Mutating a nanobody against RimM

The target is ribosome maturation factor RimM from Pseudomonadota: MAERGQSSSAEGGASSQLVVVGRILGVHGVKGWVKVYSYTDPMVNLQQYQPWHLKQGALNSGGSSAAGTWKPVKVTGFRPQGKGLIAQLEGVSDREAAAALVGQDIGVPADLLPQSGQGEYYWRDLIGLRVKHVNGMDLGSVTRMVETGANDVVVVRGDRNSLDRRERLIPWLPEDVITAISLEDGEMTVDWDPDF

The starting nanobody, numbered sequentially along the chain, is: QVQLVESGGGLVQAGGSLRLSCAASGSTLSDLILGWYRQAPGKERELVAAIIGPGGITYYADSVKGRFTISRDNAKNTVYLQMNSLKPEDTAVYYCAAFESSTLRLYWGQGTQVTVSS

Predicted starting complex, target first:
Amino acid sequence: MAERGQSSSAEGGASSQLVVVGRILGVHGVKGWVKVYSYTDPMVNLQQYQPWHLKQGALNSGGSSAAGTWKPVKVTGFRPQGKGLIAQLEGVSDREAAAALVGQDIGVPADLLPQSGQGEYYWRDLIGLRVKHVNGMDLGSVTRMVETGANDVVVVRGDRNSLDRRERLIPWLPEDVITAISLEDGEMTVDWDPDF
Amino acid sequence: QVQLVESGGGLVQAGGSLRLSCAASGSTLSDLILGWYRQAPGKERELVAAIIGPGGITYYADSVKGRFTISRDNAKNTVYLQMNSLKPEDTAVYYCAAFESSTLRLYWGQGTQVTVSS
């Protein structure tokens, strides 16, 4: 099943503008480096979205976010290692300190992320989302994505529970047309003329 | 601003063919999401076919797959809908429509009548 925490919007911890873009997976070596998982595409883009904030996530990916507090951290080292990524954080200089961070989410301010949505979502995770118009109308569900490079499109098909049974081609234009996505709630919100 | 002008509609016997044309001005076709829609009397307007982006990726409604072909000629700034094996249920007013992502604007043509007699 789909992993929670990948590509999802921030849960609104201490700052409603922070977005989870990665997670600390483990310890690397004895000098405080940590292994990180990046939800960005390409994965190394995690490095450029700073400052990082850390928050104790739910004990595993299936839990809900608790009332944790985001704490800013300074990245002092970052590089690929094998097929993964490792990072060094200010103030984290030994294995014991690094181990205390394992399982924490990495969040960044939402306004640092590309508006095109590259690196935020895997398109396969969008299939099946319920599509709601900003005015509350239900337009059906996402059946596929059409990647053209310049004018990417979401195909949305209505059903018996939506406004009608029409298929619609809705431009993939984050913020302008696609106003919100919640993988956790299974919804996509659009500002789009339902007659088109 | 984009302007769309349809032509090619008419009366045709079932099993016959028609080719609709949509001449666009005011923008380059490859910058638009272009589609053909139709509306039969008493029914809602429905998407029939679309052609998207510089690569010209096509989409067809299930009811027309294998019978209709959308294409474009970028040099003439024109989109075509070749309609083969026409059935009486294809009778409708056919509209050309476009979305221009740079301006977030939708444009509709005035429509052209297609009537398929049995």
């Amino acid at each position: 099943m789909a992993e929670r925490g990948q590509s999802s919007s921030a849960e609104g911890g201490a700052s409603s503008q922070l977005v989870v873009v990665g997670r600390i997976l483990g310890v690397h070596g004895v000098k405080g480096w940590v292994k990180v998982y990046s939800y960005t595409d390409p994965m190394v883009n995690l490095q450029q979205y700073q400052p990082w904030h850390l928050k104790q996530g739910a004990l595993n990916s299936g839990g809900s976010s608790a009332a944790g507090t985001w704490k800013p951290v300074k990245v002092t080292g970052f590089r690929p290692q094998g097929k993964g990524l490792i990072a060094q954080l200010e103030g984290v200089s030994d294995r014991e300190a690094a181990a205390a961070l394992v399982g924490q989410d990495i969040g960044v301010p939402a306004d640092l992320l590309p508006q095109s949505g590259q690196g935020e979502y895997y398109w396969r995770d969008l299939i099946g989302l319920r599509v709601k118009h900003v005015n509350g109308m239900d337009l059906g569900s996402v059946t596929r994505m059409v990647e053209t490079g310049a004018n990417d499109v979401v195909v949305v098909r209505g059903d018996r529970n939506s406004l009608d049974r029409r298929e619609r081609l809705i431009p993939w234009l984050p913020e302008d047309v696609i106003t919100a996505i919640s993988l956790e709630d299974g919804e996509m919100t659009v500002d789009w003329d339902p007659d088109f | 601003q984009v302007q769309l002008v349809e032509s090619g509609g008419g009366l045709v016997q079932a099993g016959g063919s028609l080719r609709l044309s949509c001449a666009a001005s005011g923008s380059t076709l490859s910058d638009l999401i272009l589609g053909w829609y139709r509306q039969a009397p008493g029914k809602e307007r429905e998407l029939v076919a679309a052609i998207i982006g510089p690569g010209g990726i096509t989409y067809y409604a299930d009811s027309v797959k294998g019978r209709f072909t959308i294409s474009r000629d970028n040099a003439k700034n024109t989109v075509y809908l070749q309609m083969n094996s026409l059935k009486p249920e294809d009778t409708a007013v056919y509209y050309c429509a476009a979305f221009e992502s740079s301006t977030l604007r939708l444009y509709w043509g005035q429509g052209t009548q297609v009537t398929v007699s049995s």

All structures and changes in binding described here are computational predictions rather than experimental observations.

The first candidate makes the binder mutations A50G, P54L, Y59W and F99Y. In CDR2, A50 grazes target L169, P54 rests on target A150, and Y59 lies against target R144, E167 and L169, hydrogen bonding to E167. In CDR3, F99 sits among target P171, L173, W192 and F196. The candidate ranks lower than the starting design, which remains the incumbent. No reliable pose emerges, though a bulkier ring at 59 or a hydroxyl in the nonpolar surroundings of 99 could be responsible.

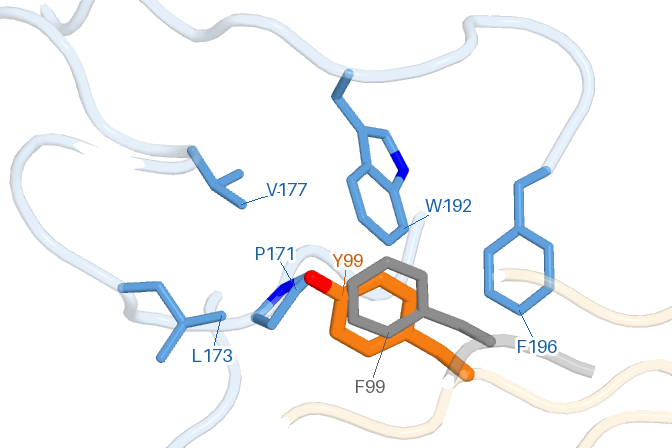
F99Y beside target P171, L173, W192 and F196, with the old side chain gray, the new one orange and the target blue. The close-ups each come from a single predicted structure, whose polar contacts are dashed; the text counts only contacts that most of the models share.

Next come I33V, A98L and L104Y. I33, in CDR1, touches target N151 and P171, while in CDR3 A98 brushes target F196 and L104 meets target D176. Predicted affinity is lower. Y104 adds a hydrogen bond to D176 and reaches target L173, but L98 gains nothing and V33 only skims target V153. The lost packing at 33 may outweigh the new bond.

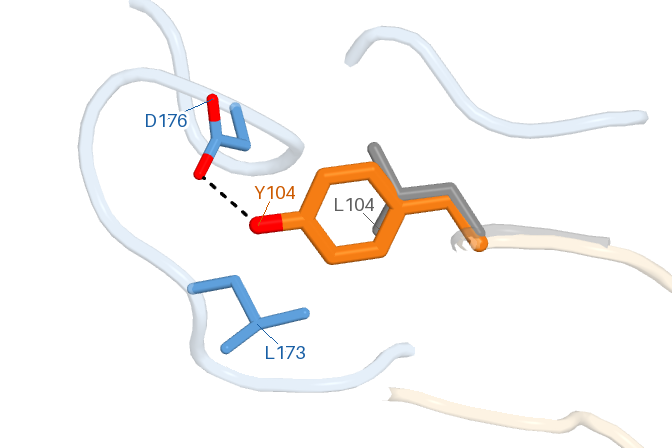
L104Y with target L173 and D176.

Another candidate combines I52L, G53P, F99Y and S101R. I52 packs against target T148, N151 and V153; G53 grazes N151, S101 hydrogen bonds to it, and F99 occupies its nonpolar patch. The set is predicted to be damaging. Without a dependable pose the cause is unclear, although proline in place of glycine could distort CDR2.

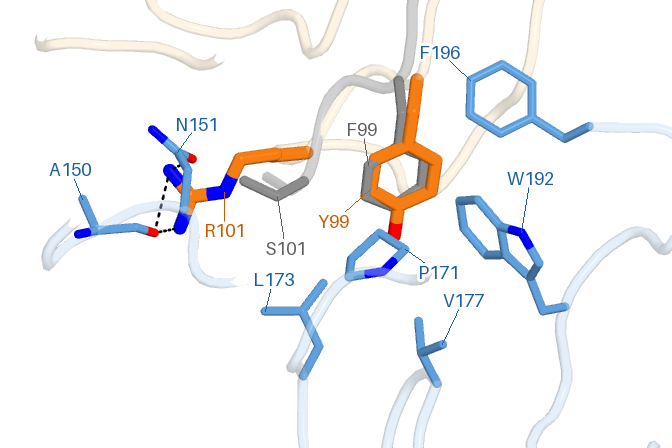
F99Y and S101R near target N151, P171, W192 and F196.

D31L, I33P, I52R and I57T alter CDR1 and CDR2 together. D31 lightly touches target N151, I33 lies on target N151 and P171, and I52 and I57 both meet target T148. Predicted binding is much weaker, and the complex cannot be modelled with confidence. Exchanging three contacting isoleucines for a proline, a charge and a small polar residue probably removes too much hydrophobic surface.

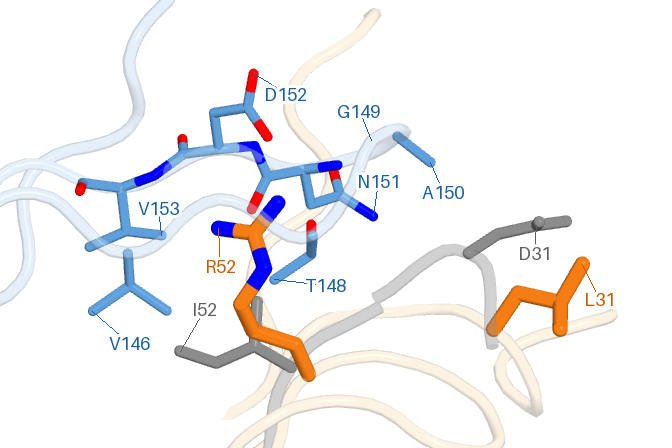
I52R and D31L, laid onto the earlier pose, near target T148, N151 and V153.

The next mutations are I33S, G53T, Y59I and S101Q. The binder's I33, G53 and S101 all border target N151, and Y59 bonds to target E167. This candidate ranks far lower, with no trustworthy pose. Serine offers little packing at 33 and isoleucine cannot supply tyrosine's hydrogen bond, so either could contribute.

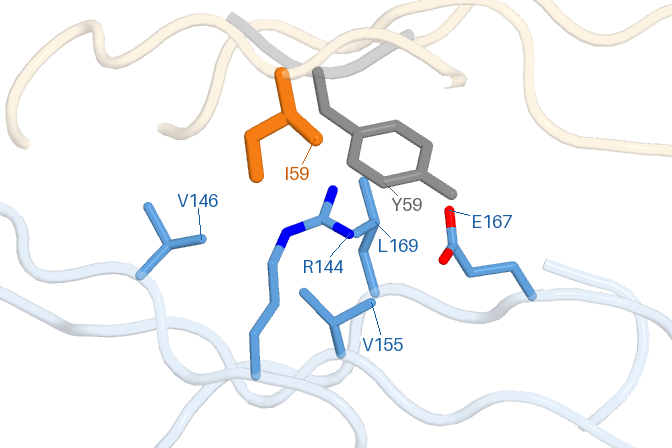
Y59I among target R144, E167 and L169.

P54I, L104K and L106I follow. P54 contacts target A150, L104 lies against target D176, and L106, in CDR3, covers target W192, D193 and F196. Predicted affinity is higher, and this becomes the incumbent. K104 forms a salt bridge with D176, I106 keeps W192 and F196, and I54 has no lasting contact. Binder L32 now packs against target N151 and P171, and I33 reaches target V153, while I52 leaves target T148. Pairing an acid with lysine instead of leucine is the most obvious explanation, though it is not tested alone.

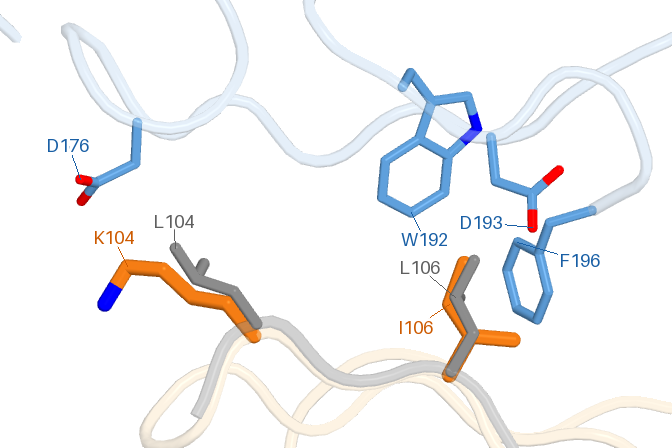
L106I and L104K with target D176, W192, D193 and F196.

On that background come T28I in CDR1, G55E in CDR2 and S101P in CDR3, none of which replaces a residue in steady contact with the target at this stage. The combination is predicted to be advantageous, and all three are carried forward. E55 lies against target T148 and hydrogen bonds to the backbone of target G149. P101 just brushes target N151 and L173, I28 makes no stable contact, and binder I33 loses target P171. The new bond may help, as may proline's stiffening of CDR3.

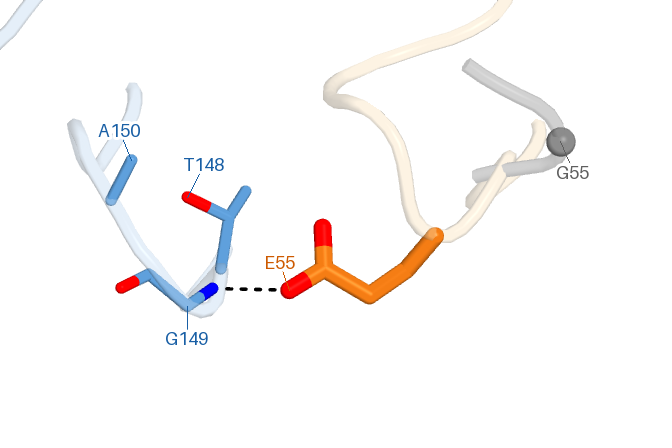
G55E beside target T148, G149 and A150.

The next candidate carries L32S, A50L, Y59Q and P101I. L32 packs against target N151, V153 and P171, and Y59 against target E167 and L169, still bonding to E167. A50 and P101 make only glancing contacts. Predicted binding is far weaker, and no convincing pose is found. Losing the leucine and the aromatic ring plausibly strips packing from two parts of the interface.

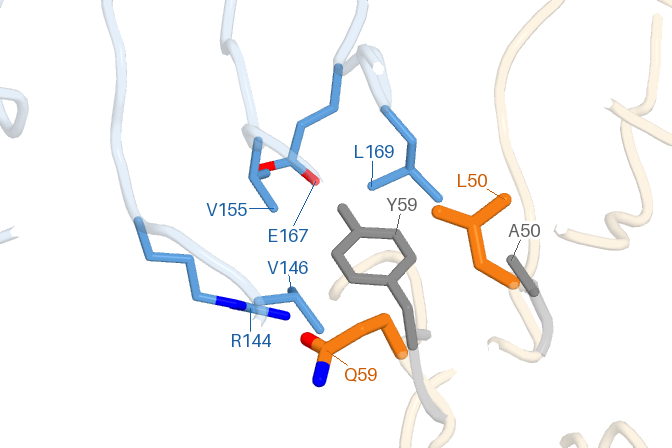
Y59Q and A50L, laid onto the earlier pose, near target R144, E167 and L169.

D31M, T103S, R105K and I106Y come next. Of the old residues, only I106 consistently touches the target, at W192 and F196. The candidate ranks higher and takes over as incumbent. Y106 keeps both aromatic partners, packs against target D193 and hydrogen bonds to its backbone, while the other three new residues have no steady contacts. Binder I33 picks up target P171 and W192, and I52 regains target T148, although L32 and I33 leave target V153 and E55 loses its bond to target G149. Tyrosine seems the likeliest contributor, offering a ring to an aromatic patch along with a polar tip.

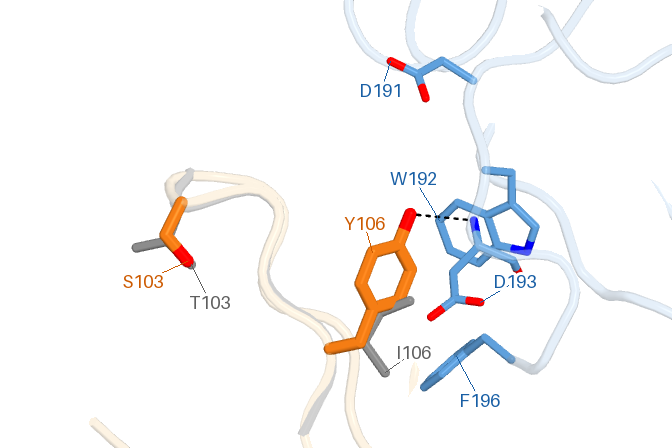
I106Y and T103S near target D191, W192, D193 and F196.

E55Y, F99Y and Y106D are then made together. E55 now bonds to the backbone of target A150, F99 packs against target P171, W192 and F196, and Y106 spans target W192, D193 and F196. These mutations are predicted to be highly damaging. The pose shifts, Y55 only grazes target T148, and Y99 keeps its predecessor's partners. D106 retains F196 but gives up W192 and the backbone bond, and brings its negative charge close to D193. That repulsion and the lost hydrogen bonds probably account for much of the drop.

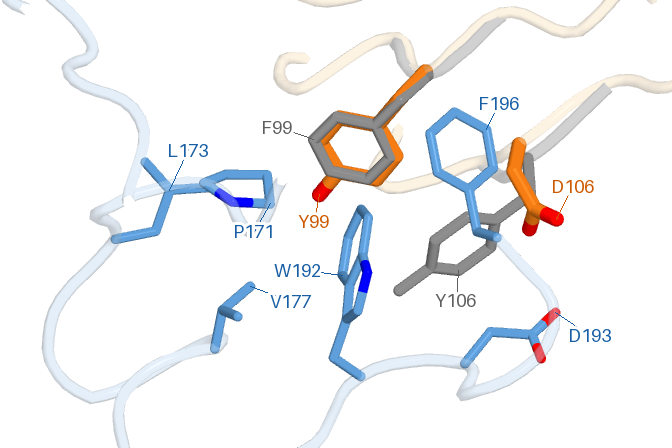
F99Y and Y106D with target P171, W192, D193 and F196.

L32F, I33L and F99Y are more conservative. L32 touches target N151, P171 and L173; I33 and F99 share target P171, W192 and F196, with I33 also reaching target L169. Predicted affinity is lower. F32 trades L173 for target V153, L33 and Y99 keep the same partners, and binder K104 gains a salt bridge to target D176. The contacts do not explain the loss.

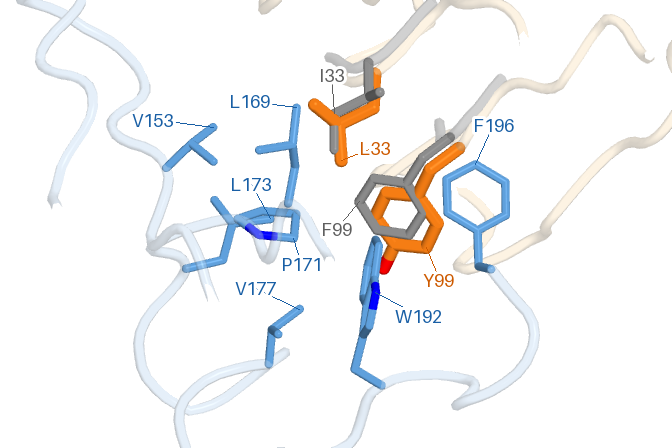
I33L and F99Y among target L169, P171, W192 and F196.

Another candidate introduces I54A, E55H, A98W and F99D. I54 has no steady partner, E55 bonds to the target A150 backbone, A98 skims target F196, and F99 lies on target P171, W192 and F196. It ranks far below the incumbent. A54 and H55 touch the target only lightly, and W98 gains nothing for its bulk. D99 loses P171 and puts a carboxylate against two aromatic rings, which is probably costly, as is the missing bond at 55.

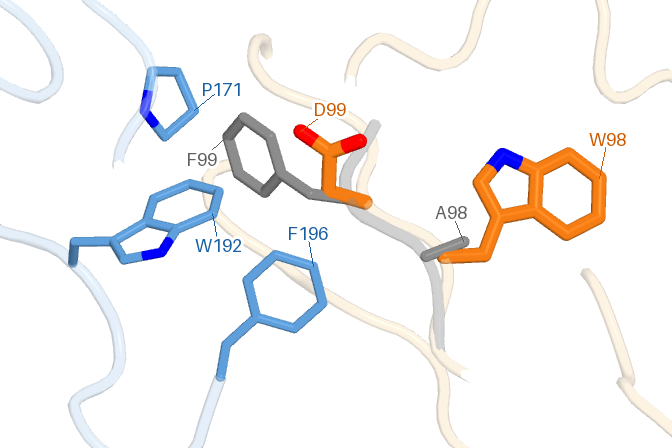
F99D and A98W with target P171, W192 and F196.

Next are L32Y, I57S and F99L. L32 meets target N151, P171 and L173, I57 rests on target T148, and F99 is in its usual patch. Predicted binding is much weaker. Y32 adds target V153 and a hydrogen bond to the target D152 backbone, but S57 makes only faint contacts and L99 no longer reaches target F196. Binder I33 also loses target P171, W192 and F196. The extra bond apparently cannot pay for a loosened hydrophobic core.

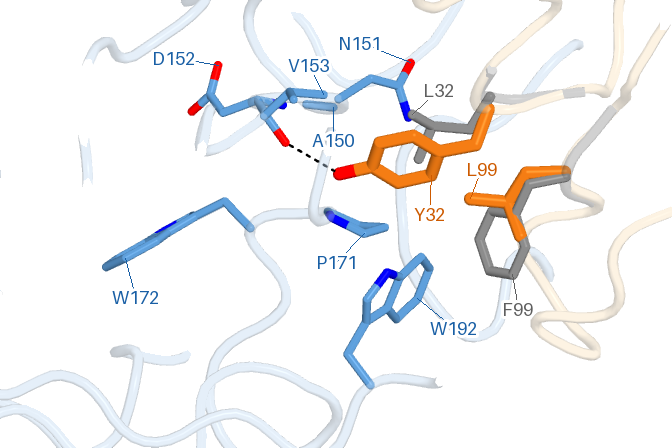
L32Y and F99L near target N151, D152, P171 and W192.

I52F, Y59R, F99Y and Y106R all change well-packed positions. I52 contacts target V146, T148, V153 and L169, and Y59 covers target R144, V146, V155, E167 and L169. F99 and Y106 share target W192 and F196. Predicted affinity is far lower, and the pose is too uncertain to interpret. Phenylalanine may crowd the site at 52, and the arginines may be poor substitutes for flat rings on largely nonpolar surfaces.

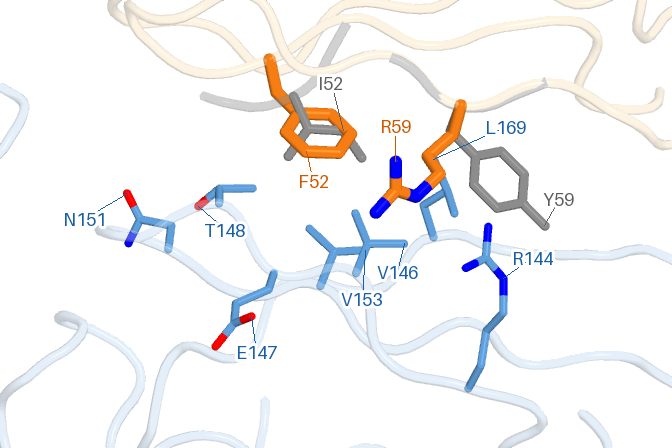
Y59R and I52F, laid onto the earlier pose, near target R144, V146, V153 and L169.

L32D, I52H, I54V and P101L follow. L32 lies on target N151, P171 and L173, and I52 on target V146, T148, V153 and L169. I54 has no regular contact, and P101 brushes L173. The set is predicted to be strongly damaging. D32 keeps just a trace of contact with N151, H52 loses V146 and L169, and binder I33 and Y59 shed some packing too. V54 still lacks a partner, while L101 packs against target L173 and D176. Polar side chains at 32 and 52 seem poorly matched to these nonpolar surfaces.

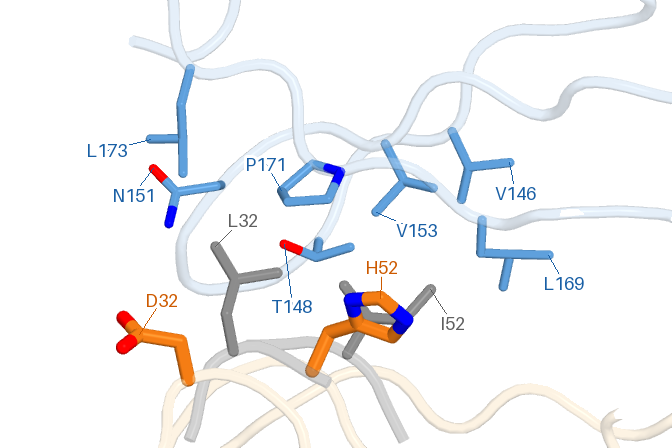
I52H and L32D among target V146, N151, V153, L169 and P171.

The next candidate has I52V, Y59D and Y106F. I52 and Y59 cover the target strands around V146 and L169, with Y59 bonding to target E167 and Y106 to the target D193 backbone. It ranks lower. V52 loses target T148 and L169. D59 forms a salt bridge with target R144, but sacrifices the ring's packing and sits near the like charge of E167. F106 keeps its packing without the hydrogen bond. Together these losses probably outweigh the salt bridge.

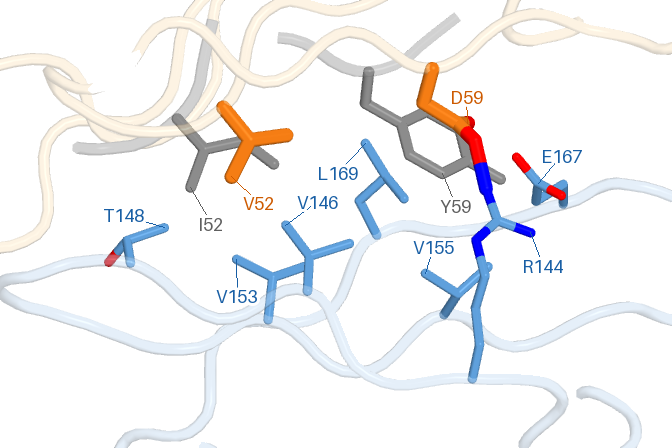
Y59D and I52V with target R144, V146, V153, E167 and L169.

The best design is therefore the incumbent carrying T28I, D31M, P54I, G55E, S101P, T103S, L104K, R105K and L106Y. It ranks far higher than the start, and its interface is predicted with confidence.

Its sequence is: QVQLVESGGGLVQAGGSLRLSCAASGSILSMLILGWYRQAPGKERELVAAIIGIEGITYYADSVKGRFTISRDNAKNTVYLQMNSLKPEDTAVYYCAAFEPSSKKYYWGQGTQVTVSS

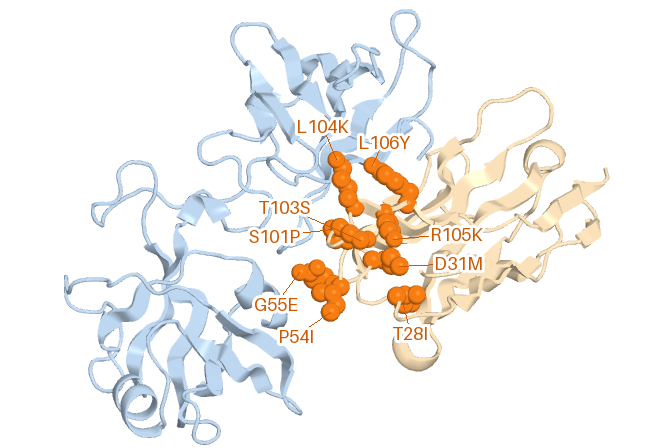
The final complex, with the target pale blue, the binder pale orange and the side chains that differ from the start as orange spheres.

The predictions favor a hydrophobic core over target L169, P171, W192 and F196. Binder I33 and F99 cover it, with L32 alongside, L47 on L169, and Y37, A97 and W108 gathered around F196. They also favor the aliphatic I52 against target V146 and V153, I57 against target T148, and tyrosines at 59 and 106, each combining packing with a hydrogen bond, to target E167 and the target D193 backbone respectively. At the rim, binder E55 bonds to the target A150 backbone, and K104 suits an acidic region, ending with a salt bridge to target D191 and a hydrogen bond to the target D176 backbone.

Since mutations always come in groups, individual preferences remain inferences. Still, the predictions argue against acids at binder positions 32, 59, 99 and 106, against shrinking 33 or 57, and against replacing I52, Y59 or F99, even with tyrosine at 99. They favor keeping that packing intact and adding complementary polar contacts around its edge.